The target is an actinomycete protein-tyrosine phosphatase. Its binding site combines helices, strands and loops, with a hydrophobic patch bordered by polar residues.

Target sequence: MNTLGEADPGTTPFRVCFVCAGNICRSPMAESVFTDLVAAAGLERVVEVSSAGTGDWHVGEHADHRTVTALRAHGHDATAHRAKQFDPDRFDSYDLVVALDRSHERILRAWAGNDADRSKVHLLLSFDSTSGTRDVPDPYYSDAQMFETVLGMIDHACRSLFHQLEPALTQGATP

Starting nanobody: EVQLVESGGGVVQPGGSLRLSCVASRITFRIYYMAWYRQTPGNQRDWLATIFGESVINYADSVKGRFTVSRDNAKNTVYLQMNSLRPEDTALYYCRDQIRGYWGQGTLVTVSS

Predicted structure:
């Protein structure tokens, strides 16, 4: 810990949290995709990935079985996922908080207790310059095709986010 | 070791302007997710502004409209343009790498008549 109560530079991972409403559909997809990108690059000790929901309705539950099925079809495993609610008092646990849609973004920004924490909140699709939309649709009341579409949107944006961060993560990881 | 180096501080009259720079000591150290802070004696560092790449910039309410963050990727440098300076802007100004938590050593800005 340095004199500001922070960990020494270069000793803690960069912490990313993906947030949707229930933490059973969209944000577990993002967590799974981004975790596997981090692992494929050998950056597991440099980046921590998590997800949470703005609501508490599903706390303790597994990811939606349709989310698990879509992820598995694309080589990802979310079977260990348990839903949790984002804790507004723990913004200091994260360096980047990624909202899946604008309603999540608005709630997270309202929960932030200061401007520095508020500045951590970004929309996932804002990292995808090719996206024609700002919101990842909620697939919960829809069919398997929607889950595949949503996963495709999330995958593309997560790859774009990772590509933008990766050079800084690899440079900053060297003591 | 990596050092972030702030420069551009100095003494200026109220209403004046200064432009601060922040650059990494190693040319290959990519600065990407960066923030500016300031500190007065006996107080915690106050967050002022954050830049994430080129297109995602946020400001503290106390400086919005007066301070502007920008970057020059060719120079691997982030800037803080400070306009309409007031005596209460007198502080030691720091840049911080938000990915790895590195701080610069600071550059002093004094606003006085």
């Amino acid at each position: 810990m340095n004199t500001l109560g922070e960990a020494d530079p270069g000793t803690t991972p960069f912490r990313v949290c993906f947030v949707c409403a229930g933490n059973i559909c969209r944000s577990p997809m993002a967590e799974s995709v981004f975790t596997d990108l981090v692992a494929a690059a050998g950056l597991e000790r440099v980046v921590e990935v998590s997800s949470a929901g703005t609501g508490d309705w599903h706390v303790g539950e597994h990811a939606d079985h349709r989310t698990v099925t879509a992820l598995r079809a694309h080589g990802h495993d979310a079977t260990a996922h348990r839903a949790k609610q984002f804790d507004p008092d723990r913004f200091d646990s994260y360096d980047l908080v990624v909202a899946l849609d604008r309603s999540h973004e608005r709630i997270l920004r309202a929960w932030a207790g200061n401007d520095a924490d508020r500045s951590k909140v970004h929309l996932l699709l804002s990292f995808d310059s090719t996206s024609g939309t700002r919101d990842v649709p909620d697939p919960y009341y829809s069919d398997a095709q929607m889950f595949e579409t949503v996963l495709g949107m999330i995958d593309h944006a997560c790859r774009s986010l990772f590509h933008q961060l990766e050079p800084a993560l690899t440079q900053g990881a060297t003591p | 070791e990596v050092q972030l180096v702030e420069s551009g501080g100095g003494v200026v009259q109220p209403g004046g302007s200064l432009r601060l720079s922040c650059v990494a000591s190693r040319i290959t150290f990519r600065i990407y997710y960066m923030a500016w802070y300031r500190q007065t004696p006996g107080n915690q560092r106050d967050w002022l502004a954050t830049i994430f790449g080129e297109s995602v910039i946020n400001y503290a309410d106390s400086v919005k409209g007066r301070f502007t963050v920008s970057r020059d990727n060719a120079k691997n440098t982030v800037y803080l343009q400070m306009n309409s300076l007031r005596p209460e802007d007198t502080a030691l100004y720091y840049c911080r790498d938000q990915i790895r938590g590195y701080w610069g050593q600071g550059t002093l800005v004094t606003v006085s008549s």

All structures and binding effects here are computed, not measured. Numbering is sequential along each chain, not by antibody convention. Mutated residues belong to the binder, and their partners to the target. Each candidate is built on and compared with the reference, the best design so far.

## Candidate 1

Problem: Tyr33 in CDR1 packs against Phe14 and hydrogen-bonds to the Asp95 backbone. What does Y33R do?

Solution: Predicted affinity falls sharply, and no reliable pose emerges. A flexible, charged chain probably substitutes poorly for a ring beside Phe14.

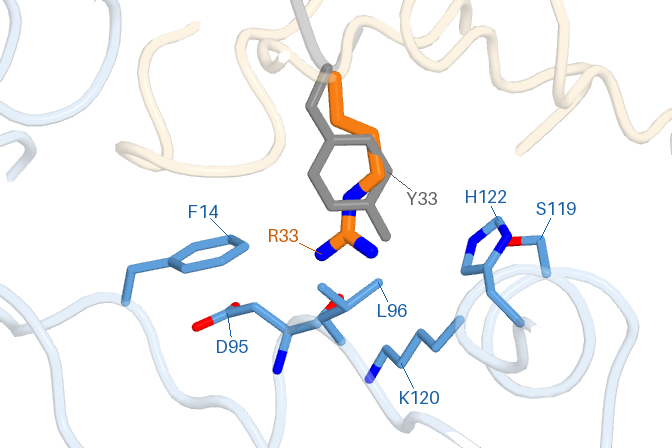
Y33R (old side chain gray, new orange) overlaid on the earlier pose, near target Phe14 and Asp95 (blue). Here and below, any dashes link polar atoms that lie close in one sampled model; some don't hold up in repeat predictions, and the text doesn't count them.

## Candidate 2

Problem: Arg96, at the start of CDR3, forms a salt bridge with Glu6, while Gly101 grazes Pro9. How does R96L+G101R fare?

Solution: Predicted affinity holds about steady. Leu96 only brushes Leu4. Arg101 gains a salt bridge with Asp95 and hydrogen bonds to the Thr12 and Pro13 backbones, but approaches the like-charged Arg15. Binder Arg100 loses its backbone bond to Gly10. Gains and losses may cancel.

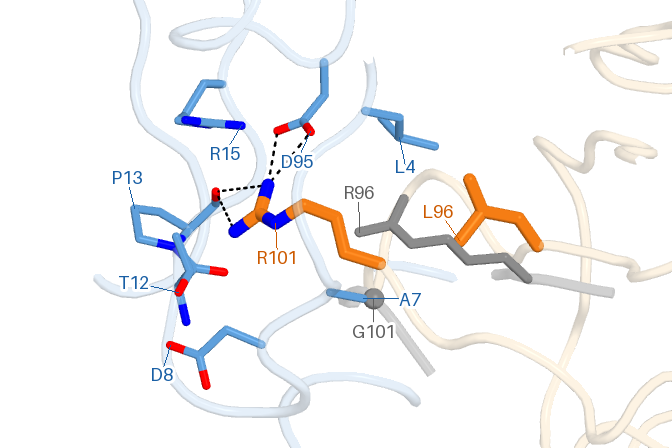
R96L+G101R with target Leu4, Thr12, Arg15 and Asp95.

## Candidate 3

Problem: Thr50 in CDR2 scarcely reaches Ser119. What follows from T50Y?

Solution: Predicted affinity falls steeply, with no trustworthy pose to inspect. There may be too little room for a ring.

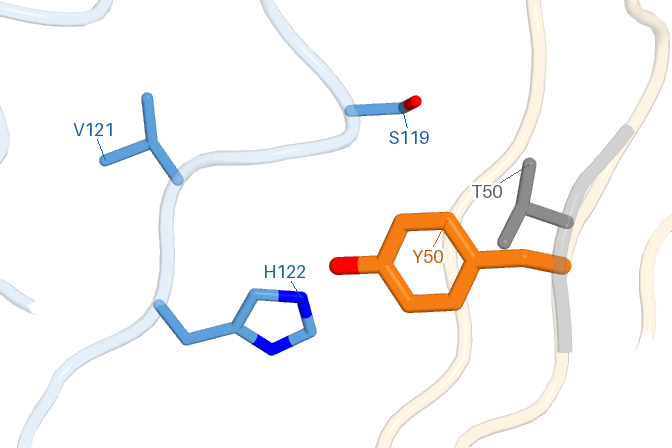
T50Y with target Ser119, Val121 and His122.

## Candidate 4

Problem: Tyr102 in CDR3 rests on Pro9. What happens with Y102F?

Solution: Predicted affinity is essentially unchanged. Phenylalanine keeps the contact, although binder Arg96 loses its salt bridge to Glu6. The hydroxyl seems dispensable.

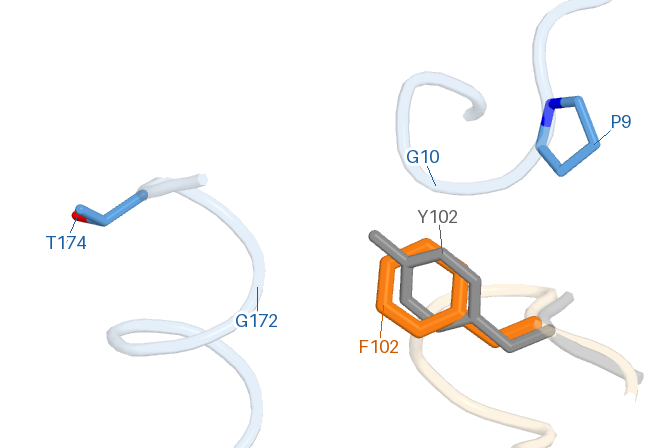
Y102F with target Pro9 and Gly10.

## Candidate 5

Problem: Val56 in CDR2 packs against His122. How does V56I compare?

Solution: Predicted affinity rises, making this the reference. Ile56 retains His122, and binder Ile99 now reaches Leu169. The extra carbon may improve the fit.

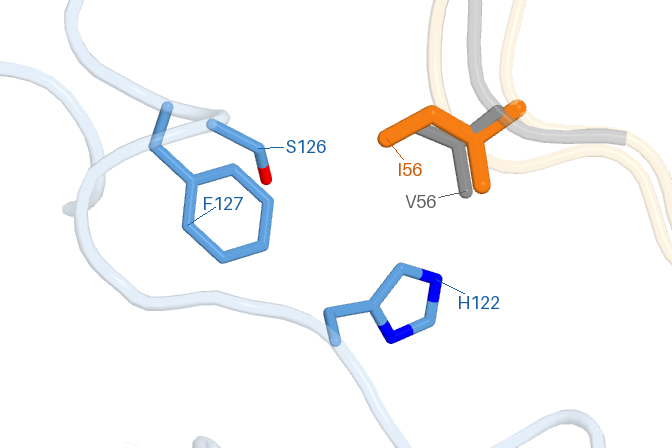
V56I with target His122, Ser126 and Phe127.

## Candidate 6

Problem: Arg100 in CDR3 forms a backbone-to-backbone hydrogen bond with Gly10. What does R100E do?

Solution: A large fall in predicted affinity follows. Glu100 keeps that bond and touches Gly172, while binder Asn58 leaves Ser119. These changes hardly explain the drop; negative charge may be unwelcome near the target's backbone carbonyls.

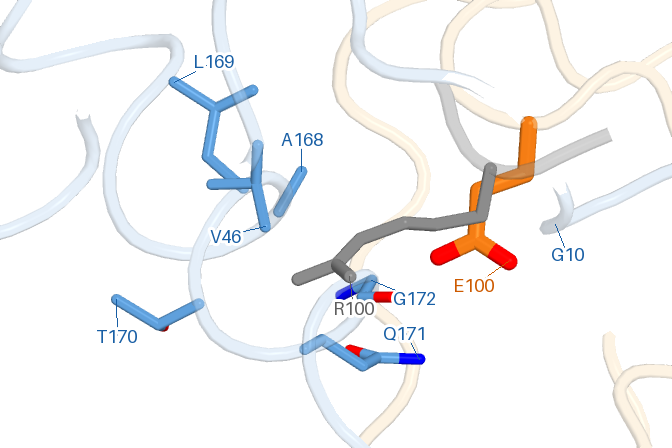
R100E with target Gly10, Leu169 and Gly172.

## Candidate 7

Problem: Gly101 lightly touches Pro9. What is the effect of G101P?

Solution: Predicted affinity falls. Pro101 packs against Thr12, and binder Arg100 loses its Gly10 bond. Candidate 2 tolerates that loss, so proline's rigidity or its lack of compensating polar contacts may matter.

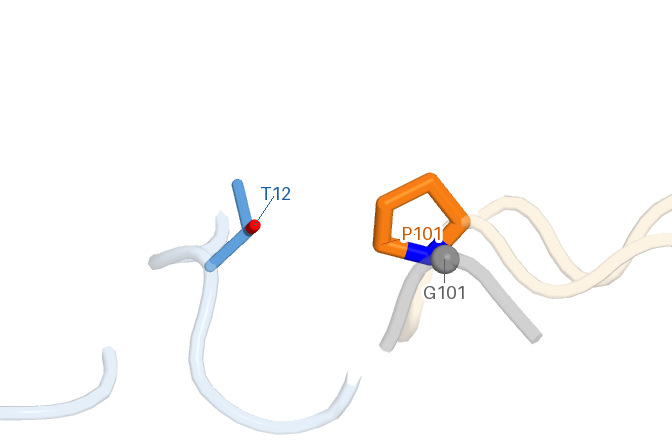
G101P with target Thr12.

## Candidate 8

Problem: Tyr33 contacts Phe14 and the Asp95 backbone. What comes of Y33F?

Solution: Here predicted affinity falls. Phe33 packs against Phe14 and Leu96 but lacks the Asp95 bond, and binder Asn58 and Asp61 lose contacts with Ser119 and Asp115, respectively. The hydroxyl probably helps anchor the binder.

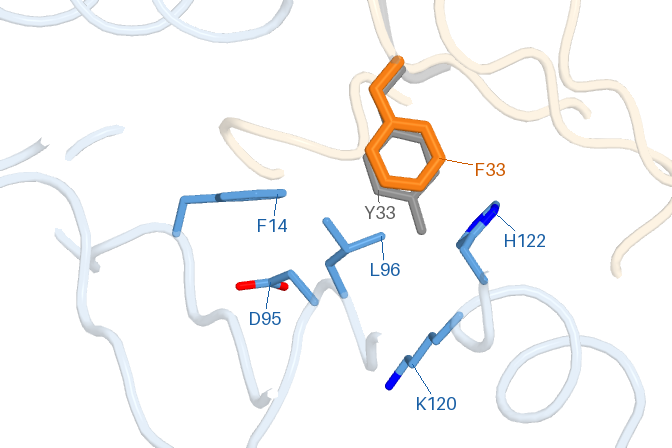
Y33F with target Phe14, Asp95 and Leu96.

## Candidate 9

Problem: Arg100 bonds to Gly10 through its backbone. How does R100Q fare?

Solution: Predicted affinity stays level. Gln100 keeps that bond and hydrogen-bonds to the Ala168 and Leu169 backbones, while binder Thr28 loses its bond to Gln171. Positive charge appears unnecessary: glutamine can still donate side-chain hydrogen bonds, unlike glutamate.

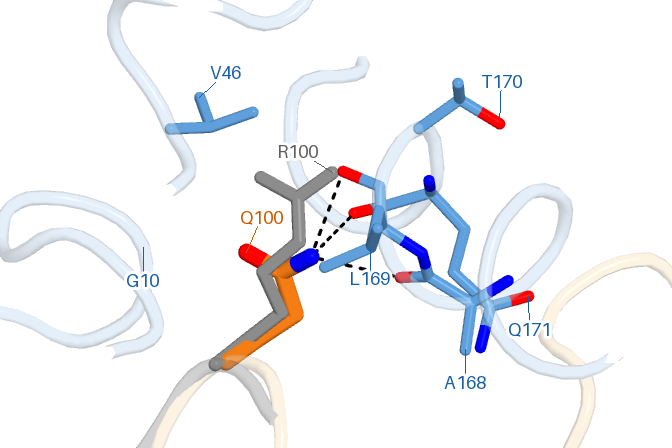
R100Q with target Gly10, Ala168, Leu169 and Gln171.

## Candidate 10

Problem: Tyr32 in CDR1 hydrogen-bonds to Gln164 and packs against it and Leu165. Phe52 in CDR2 contacts Leu96, Phe127 and Leu165. What does Y32F+F52I do?

Solution: The pair makes predicted affinity fall. Phe32 keeps its packing without the hydrogen bond, and Ile52 touches His122 and Phe127. The pose moves, and binder Arg100 loses its Gly10 bond. Neither mutation can be blamed alone.

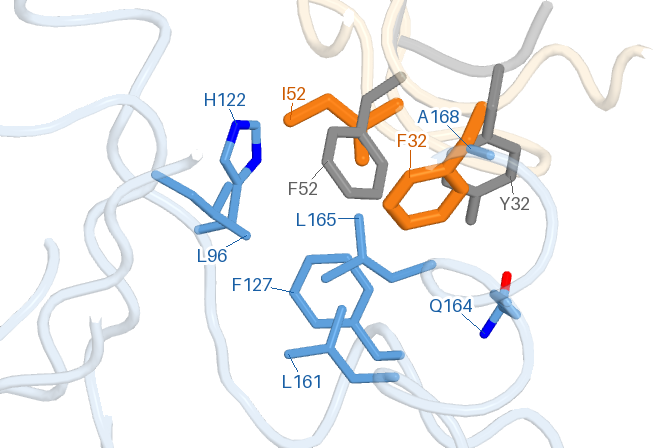
Y32F+F52I with target Leu96, His122, Phe127, Gln164 and Leu165.

## Candidate 11

Problem: Phe29 in CDR1 grazes Gln171, and Tyr32 contacts Gln164 and Leu165. What about F29Y+Y32F?

Solution: Predicted affinity rises, and both mutations enter the reference. Tyr29 packs against Gln171, though binder Thr28 loses its bond there. Phe32 gives up the Gln164 hydrogen bond but adds Ala168. Broader packing plausibly outweighs the lost bonds, but this comparison cannot divide the credit.

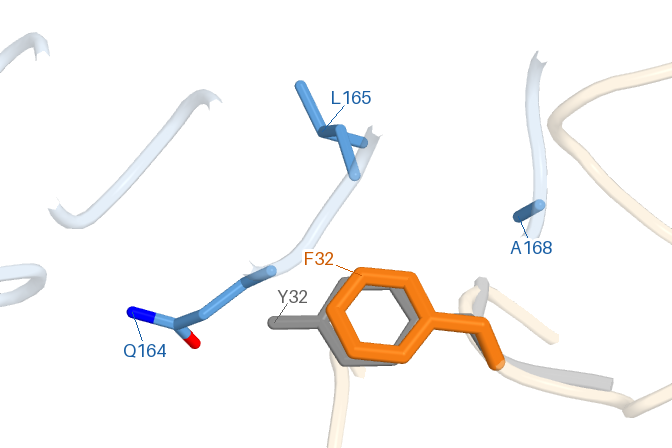
Y32F with target Gln164, Leu165 and Ala168.

## Candidate 12

Problem: Phe52 contacts Leu96, Phe127, Leu161 and Leu165. Ile99 in CDR3 contacts Phe14, Ala168 and Leu169. How does F52V+I99F compare?

Solution: Predicted affinity falls a long way. Val52 reaches only His122 and Phe127, while Phe99 keeps the same partners. The binder shifts, pulling its Tyr29 off Gln171. Valine may be too small, phenylalanine too bulky, or both.

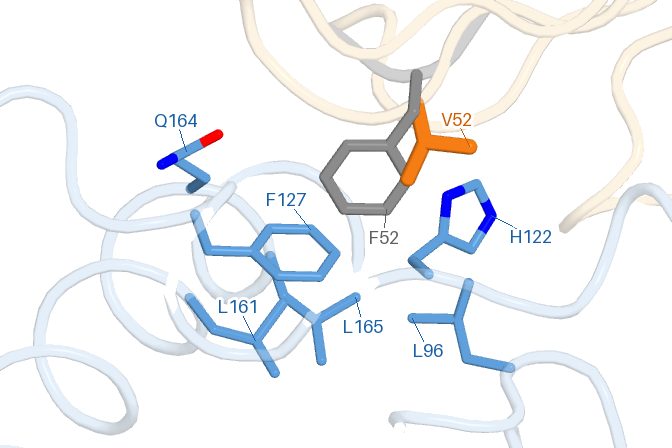
F52V with target Leu96, His122 and Phe127.

## Candidate 13

Problem: Tyr33 contacts Phe14, Leu96 and the Asp95 backbone, while Arg100 hydrogen-bonds to Gly10. What follows from Y33H+R100M?

Solution: The result is a fall in predicted affinity. In an altered pose, His33 bonds to the Gln164 backbone and Met100 touches Gly172. Binder Phe32 leaves Gln164 and Leu165. Losing either original anchor could be responsible.

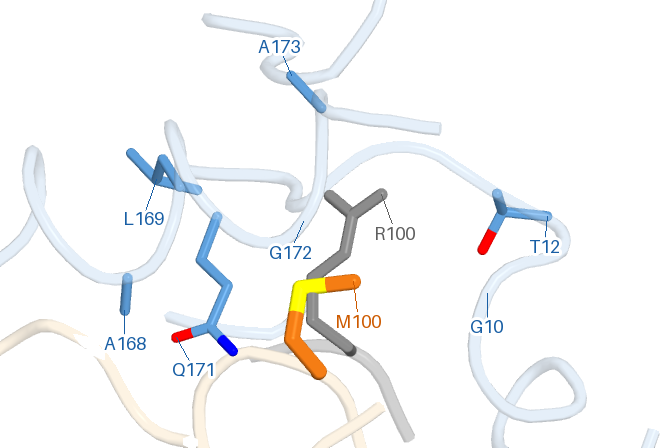
R100M with target Gly10 and Gly172.

## Candidate 14

Problem: Phe52 lies against Leu96, Phe127, Leu161 and Leu165. What does F52I do by itself?

Solution: Predicted affinity rises, giving a new reference. Ile52 packs against Leu96, His122 and Phe127. In the binder, Phe32 reaches Phe127, Tyr29 reaches Ala168 and Thr28 hydrogen-bonds to Gln171. The smaller side chain may let CDR1 settle closer. Only F29Y separates this design from candidate 10, so Tyr29 appears to make the combination work.

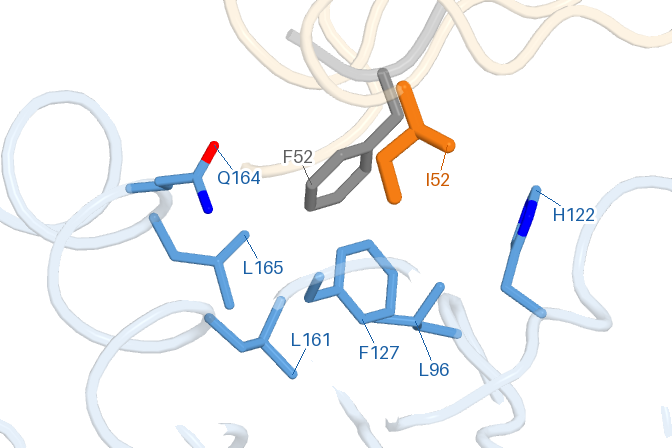
F52I with target Leu96, His122 and Phe127.

## Candidate 15

Problem: Gln98 in CDR3 only brushes Phe14 and Asp95. What happens with Q98P?

Solution: Predicted affinity falls heavily. Pro98 makes no lasting contact and the pose changes, separating binder Tyr33 from Leu96 and binder Arg100 from Gly10. Proline probably distorts the loop.

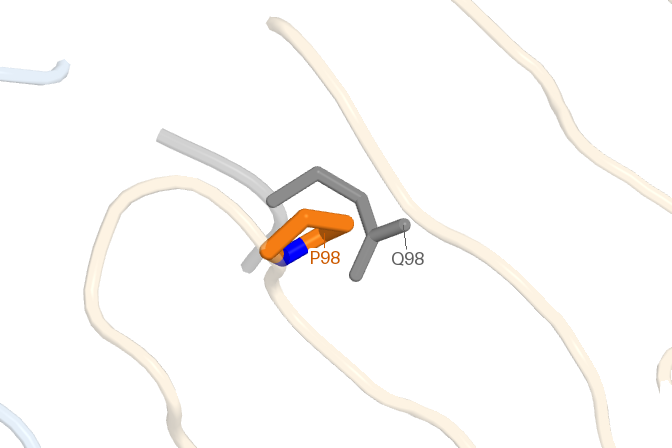
Q98P, with no target residue near enough to draw.

## Candidate 16

Problem: Tyr33 packs against Phe14 and Leu96 and bonds to the Asp95 backbone. How does Y33R fare in this reference?

Solution: Again, predicted affinity falls sharply. Arg33 keeps the hydrogen bond but loses the packing. As the pose moves, binder Ile52 leaves Leu96, and binder Ile99 leaves Leu165 and Ala168. Taken with Y33F, this suggests that both ring and hydroxyl matter.

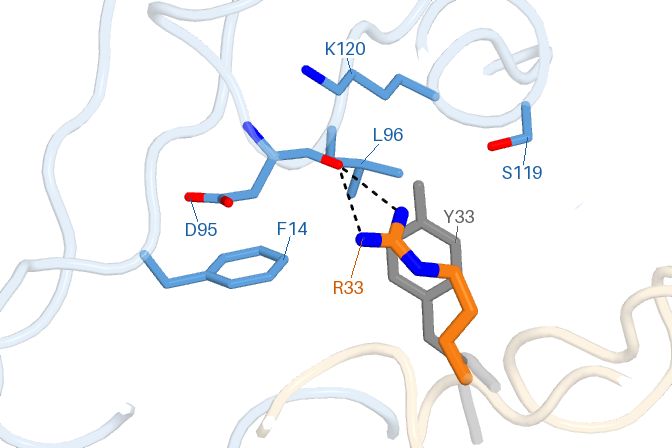
Y33R with target Phe14, Asp95 and Leu96.

## What the target wants

The best design is candidate 14, carrying F29Y+Y32F+F52I+V56I. Its modelled interface is confident, and its predicted affinity is far above the starting design's.

Final sequence: EVQLVESGGGVVQPGGSLRLSCVASRITYRIFYMAWYRQTPGNQRDWLATIIGESIINYADSVKGRFTVSRDNAKNTVYLQMNSLRPEDTALYYCRDQIRGYWGQGTLVTVSS

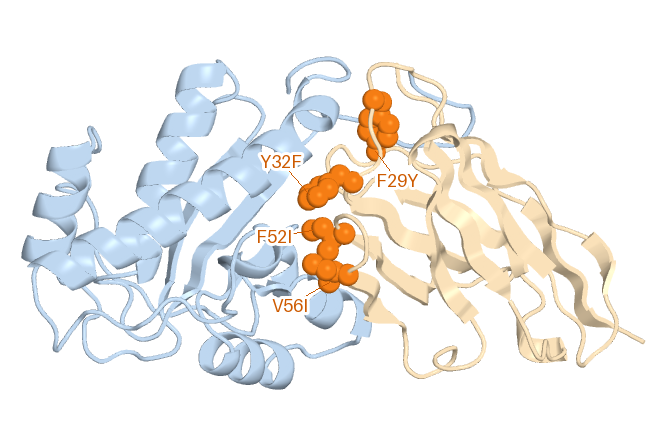
The final complex, target pale blue and binder pale orange, with mutated side chains as orange spheres.

The predictions favor hydrophobic coverage of the target's Phe14, Leu96, Phe127 and the helix around Leu165, supplied by binder Phe32, Tyr33, Ile52 and Ile99. Binder position 33 does best with tyrosine, which combines packing with a backbone hydrogen bond. At the edges, isoleucine suits binder position 56, and Tyr29 supports the pairing of Phe32 with Ile52. Binder position 100 accepts the hydrogen-bond donors arginine and glutamine. Framework Trp47 stays against the target's Asp115, Ala116 and Ser119 but is never varied.

In the binder, the predictions argue against replacing Tyr33, placing tyrosine at 50 or glutamate at 100, putting proline at 98 or 101, and combining Val52 with Phe99.